Editing a nanobody against the ACB domain of mouse ACBD5

The nanobody covered a largely helical surface on the ACB domain of mouse acyl-CoA-binding domain-containing protein 5, where aromatic and aliphatic side chains lay among lysines. All structures and outcomes here were predicted by computation, and none came from an assay.

Target sequence: YETRFEAAVKVIQSLPKNGSFQPTNEMMLKFYSFYKQATEGPCKLSRPGFWDPIGRYKWDAWSSLGDMTKEEAMIAYVEEMKKIIETMPM

Starting nanobody: QVQLVESGGGMVQPGGSLRLSCAASGFAFLYADMSWVRRAPGKGPEWVSTIYFAGLGISYADSVKGRFTISRDNAKNTLYLQMNSLKPEDTALYYCARIKEGGSRYDFDHWGQGTQVTVSS

Modelled complex:
Amino acid sequence: YETRFEAAVKVIQSLPKNGSFQPTNEMMLKFYSFYKQATEGPCKLSRPGFWDPIGRYKWDAWSSLGDMTKEEAMIAYVEEMKKIIETMPM
Amino acid sequence: QVQLVESGGGMVQPGGSLRLSCAASGFAFLYADMSWVRRAPGKGPEWVSTIYFAGLGISYADSVKGRFTISRDNAKNTLYLQMNSLKPEDTALYYCARIKEGGSRYDFDHWGQGTQVTVSS
Repeated sequence: YETRFEAAVKVIQSLPKNGSFQPTNEMMLKFYSFYKQATEGPCKLSRPGFWDPIGRYKWDAWSSLGDMTKEEAMIAYVEEMKKIIETMPM
Repeated sequence: QVQLVESGGGMVQPGGSLRLSCAASGFAFLYADMSWVRRAPGKGPEWVSTIYFAGLGISYADSVKGRFTISRDNAKNTLYLQMNSLKPEDTALYYCARIKEGGSRYDFDHWGQGTQVTVSS
């Protein structure tokens, strides 16, 4: 799991800035949530105040994964990357 | 180990332009929220600009709006600050800073040595 996870993280990080495919904000929030769960486990932070809407989006995405294990999150990250590759123009 | 290395500072005349770069390593730059912070001589730190991961948002201090542009290149692990229409009051040591996860957007857990920007005739 760890090797595949590390490779998938590199793929997403290396997407070209000017490429034909640009992940949506929703896609990036999913990758963020799985990354945080995979590396740090369940969210233990308090939800940010209403004056920080971007912080709230990040918190909501991470906290929604509940007690998902680190291994499950690594698998979920890789599976989400595969979905995106299936939809990318070649 | 987290490293942030700023570059691109120098001396320019008022009205001039500079582009600062920050090379990041030792962490997943893509998921980090990043800021530029500056410290003028004899002053405390002043927040300049923030860019959130995945382009979720950008903000600027009122003193730099319309003149400075923050950007990032996630494939190159690099944060940028394009500074136009520079004024003497922009003279400062400019730091690239990473926002602490779970803190406020002004709560930084790491920054580099800084790069000096001097604006004088």

Residues were numbered sequentially along each chain, without an antibody numbering scheme. Each step made one edit to the current lead, the best design up to that point.

1. Changing D to Y at position 33, in CDR1, made the design rank far worse. The aspartate had formed a salt bridge with target K58, whereas the tyrosine variant could not be placed reliably on the target. Lost charge, added bulk or both may have been responsible. D33 stayed.

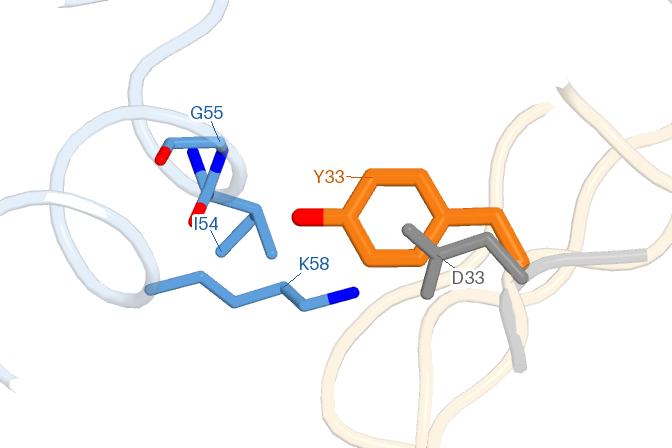
D to Y at position 33 near target I54, G55 and K58, with the old side chain gray, the new one orange and target residues blue. Throughout, dashed lines are the polar contacts of just the one model drawn; the description keeps to bonds found in a majority of the models.

2. With E to R at position 101, in CDR3, the modelled interaction got weaker. Glutamate had hydrogen-bonded to target Y32 and paired with K58. Arginine found a salt bridge to target E40 and touched L45, but brought its positive charge close to K36. The neighboring lysines probably suited an acid better, and E101 was retained.

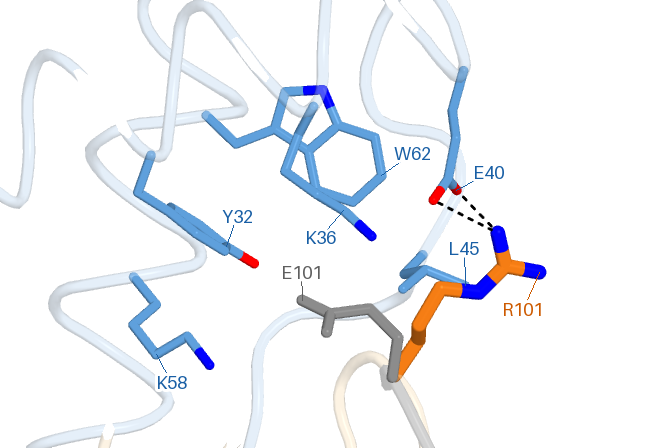
E to R at position 101, with target Y32, K36, E40, L45 and K58.

3. The edit F to M at position 53, in CDR2, ranked better. Methionine kept the ring's contacts with target M28, Y32 and K58 while giving up L29, and the backbone of binder Y31 gained a hydrogen bond to target K58. A flexible hydrophobic chain may have fitted more easily than a rigid ring. This design became the current lead.

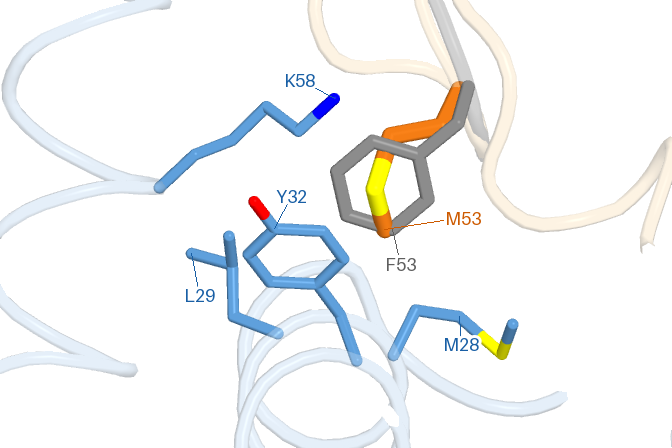
F to M at position 53 among target M28, L29, Y32 and K58.

4. D to I at position 33 was expected to hurt badly. It removed the salt bridge to target K58 and left no dependable model of the complex. Since aromatic and aliphatic replacements had fared alike, the missing negative charge seemed the likeliest cause. The edit was dropped.

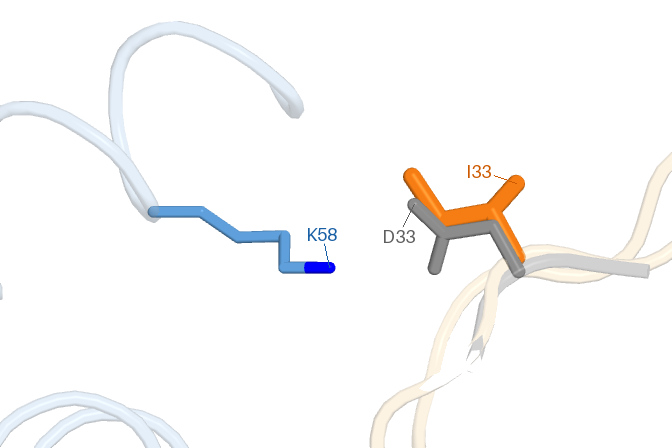
D to I at position 33 beside target K58.

5. After G to L at position 102, in CDR3, the modelled interaction got stronger. Glycine had only grazed target L45, while leucine nestled against L45, K58, W59 and W62. Covering this nonpolar patch apparently outweighed losses elsewhere: backbone hydrogen bonds from binder Y31 and R72 to target K58 and K17, respectively, and binder M53's contact with target M28. L102 was carried forward.

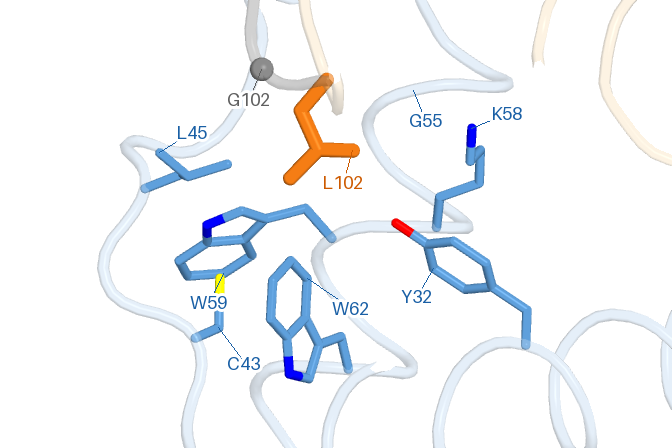
G to L at position 102, with target L45, K58, W59 and W62.

6. The design with L to D at position 102 ranked worse. Of leucine's target partners, aspartate kept only L45, and it made no salt bridge with nearby K58. A short, charged group was presumably a poor cover for the tryptophans, so leucine remained.

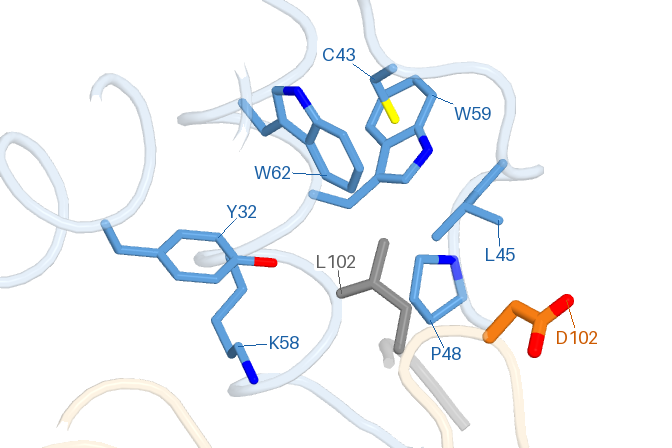
L to D at position 102 near target L45, K58, W59 and W62.

7. Y to T at position 31, in CDR1, made the modelled interaction much weaker. The tyrosine had sat among target F31, Y32, Y35 and Y77, hydrogen-bonding to the last. With threonine, the nanobody's placement became uncertain, plausibly because so short a side chain could not reach into this aromatic cluster. The binder kept Y31.

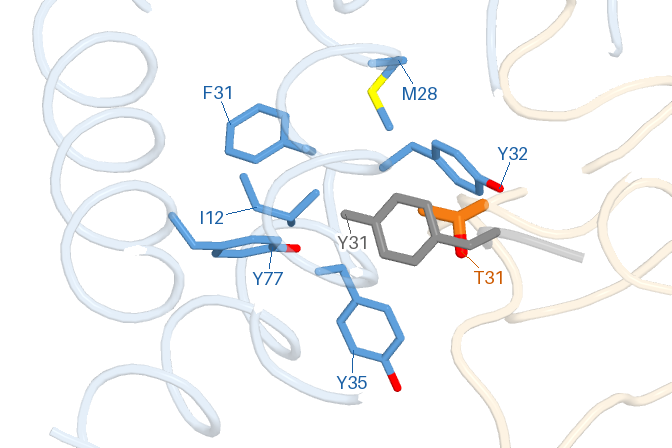
Y to T at position 31 among target F31, Y32, Y35 and Y77.

8. L to T at position 56, in CDR2, was expected to hurt. Leucine had spanned target N25, L29 and I54, but threonine reached only N25. Losing the hydrophobic partners was the likely cost, and the current lead was unchanged.

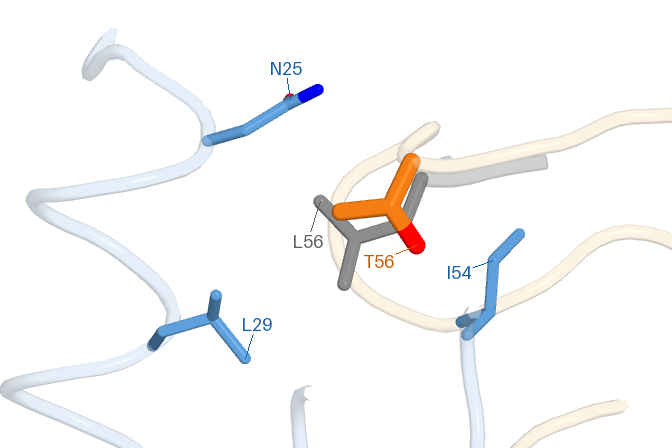
L to T at position 56, with target N25, L29 and I54.

9. G to R at position 55, in CDR2, was expected to help. Glycine had made no consistent contact. Arginine hydrogen-bonded to the backbone of target P23, and its own backbone bonded to target N25. Binder Y31 regained its backbone bond to target K58, and binder M53 touched target M28 in place of L29. These gains seemed to offset binder L30 parting from target M28 and binder N77 losing its hydrogen bond to target Q13. R55 joined the current lead.

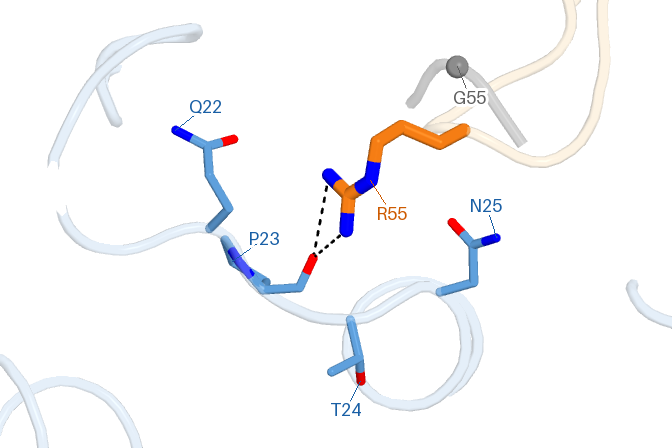
G to R at position 55 beside target Q22, P23, T24 and N25.

10. With M to Y at position 53, the design ranked far worse. Tyrosine still lay against target M28 and Y32 and added a hydrogen bond to the M28 backbone, but left K58. Binder Y31 and R55 lost their backbone bonds to target K58 and N25, although R55 reached target Q22 and binder L56 met K58. The polar ring may have displaced the surrounding loops. M53 stayed.

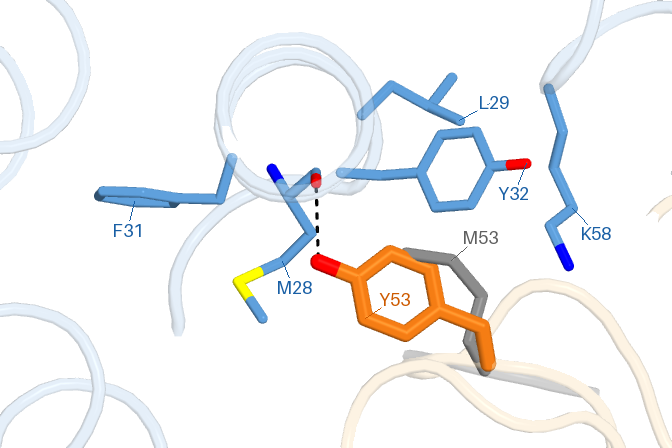
M to Y at position 53, with target M28, Y32 and K58.

11. G to S at position 103, in CDR3, left the ranking about the same. Both residues merely brushed target D52. The salt bridge between binder E101 and target K58 disappeared, suggesting that this pairing was not essential in the current lead. Serine was not adopted.

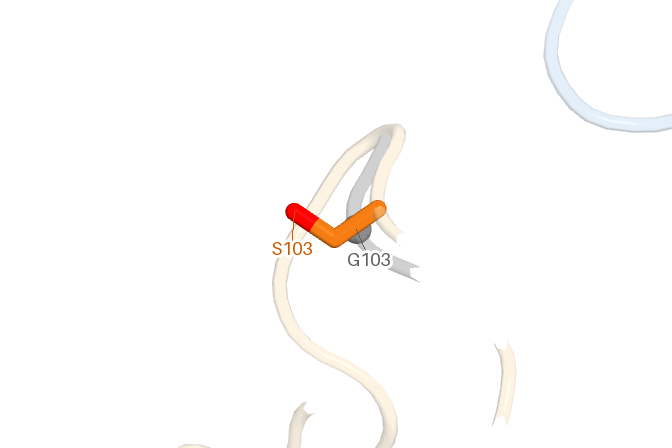
G to S at position 103, with no target residue near enough to draw.

12. The modelled interaction weakened with A to F at position 28, in CDR1. Alanine had touched target Y35, and phenylalanine extended to V9 and Q13 as well. However, binder Y31 lost its packing against target Y77, binder A75 its backbone bond with target Q13, and binder E101 its bridge to target K58. The ring appeared to gain contacts at its neighbors' expense, and the edit was set aside.

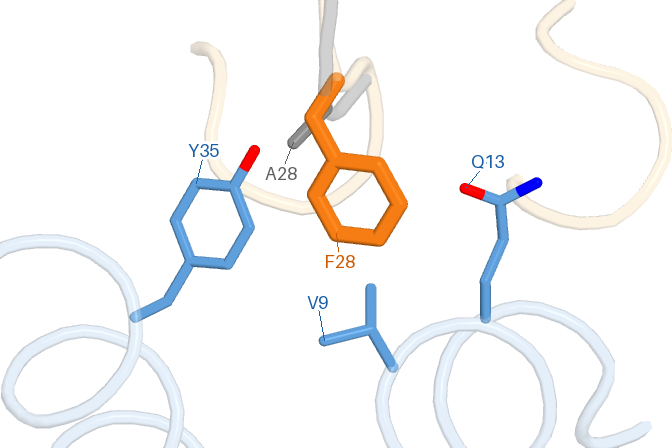
A to F at position 28 near target V9, Q13 and Y35.

13. M to D at position 53 was expected to hurt severely. Aspartate formed a salt bridge with target K58 but abandoned M28 and Y32. That lysine lost its bonds to binder Y31 and E101, and binder R55 lost its bond to target N25. A new charge pair seemingly could not replace hydrophobic packing here, so methionine was kept.

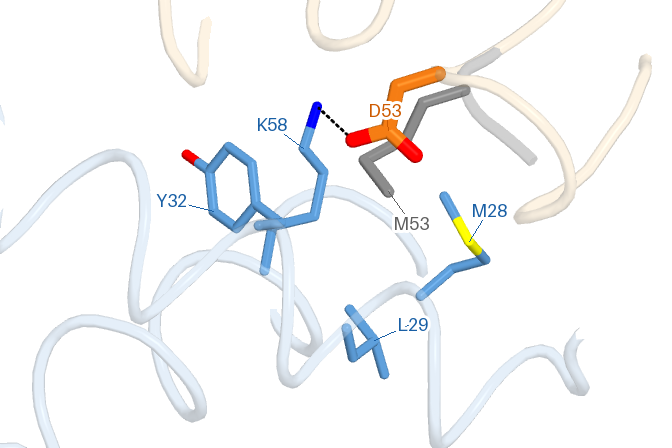
M to D at position 53 among target M28, L29, Y32 and K58.

14. The reversion M to F at position 53 ranked worse and was discarded. Phenylalanine held all of methionine's partners and added target L29, which binder L56 stopped touching. Binder L30 and N77 also recovered their contacts with target M28 and Q13. The contacts alone did not explain the outcome, though it agreed with step 3.

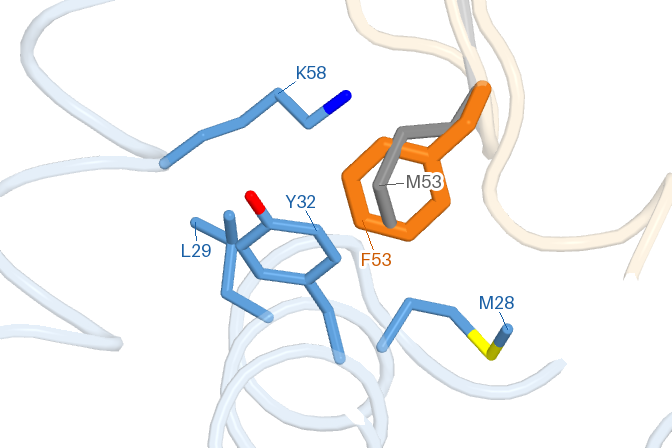
M to F at position 53, with target M28, L29, Y32 and K58.

15. Y to W at position 31 gave a weaker modelled interaction. Tryptophan kept the aromatic neighbors and the backbone bond to target K58, and also reached target M28, but made no hydrogen bond to Y77. Taken with step 7, this suggested that a ring supplied much of the fit and that tyrosine's hydroxyl added to it. Tyrosine remained.

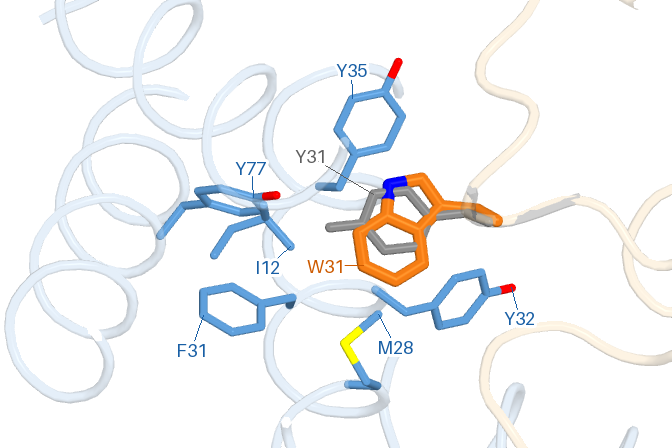
Y to W at position 31 among target M28, F31, Y32, Y35 and Y77.

16. Changing L to V at position 102 was expected to hurt. Valine touched target L45, P48 and W59 but no longer K58 or W62, and binder E101 lost its bridge to K58. Leucine's reach therefore seemed to matter alongside its hydrophobicity, and it was retained.

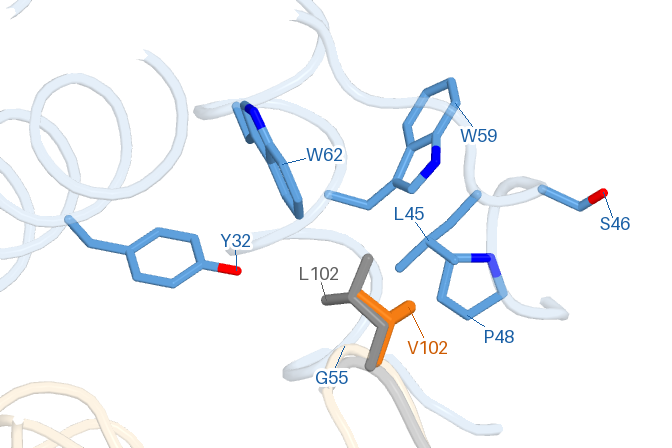
L to V at position 102 near target L45, P48, W59 and W62.

17. The design with M to V at position 53 ranked far worse and was not kept. Valine contacted target K58 but neither M28 nor Y32. Binder Y31 lost its backbone bond to K58, and binder L56 came away from target N25 and L29. The short, branched side chain probably could not span the site.

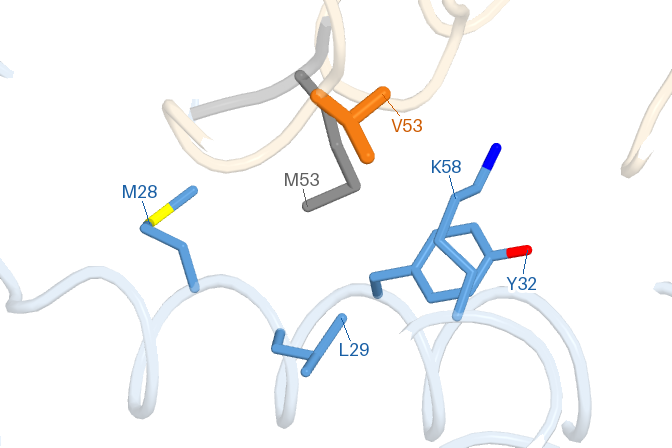
M to V at position 53 beside target M28, L29, Y32 and K58.

The best design overall came from step 9 and combined F to M at position 53, G to R at position 55 and G to L at position 102. It ranked far better than the start, and its interface was predicted with confidence.

Final nanobody: QVQLVESGGGMVQPGGSLRLSCAASGFAFLYADMSWVRRAPGKGPEWVSTIYMARLGISYADSVKGRFTISRDNAKNTLYLQMNSLKPEDTALYYCARIKELGSRYDFDHWGQGTQVTVSS

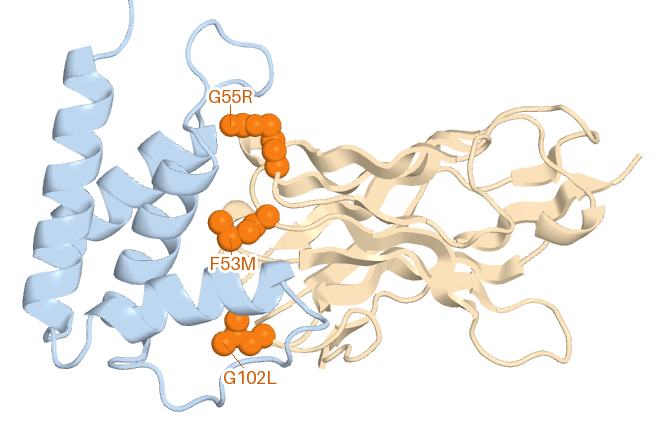
The whole final complex, with the target pale blue, the binder pale orange and side chains that differ from the start as orange spheres.

The predictions favored a binder that surrounded target K58 and covered the nonpolar surface beside it. In CDR1, that meant tyrosine at 31 for the aromatic cluster and the hydrogen bond to target Y77, with aspartate at 33 to pair with the lysine. In CDR2, they favored flexible, hydrophobic methionine at 53, arginine at 55 for hydrogen bonds to target P23 and N25, and leucine at 56 against target L29 and I54. In CDR3, they preferred glutamate at 101 between the target's lysines and leucine at 102, long enough to reach target W59 and W62.

The largest predicted penalties came from removing the acid at binder position 33, losing the ring at 31, or placing a short, charged or polar aromatic residue at 53. The predictions also argued against positive charge at 101, shorter side chains at 56 or 102, and extra bulk at 28 or 31, even when the larger residue touched more of the target.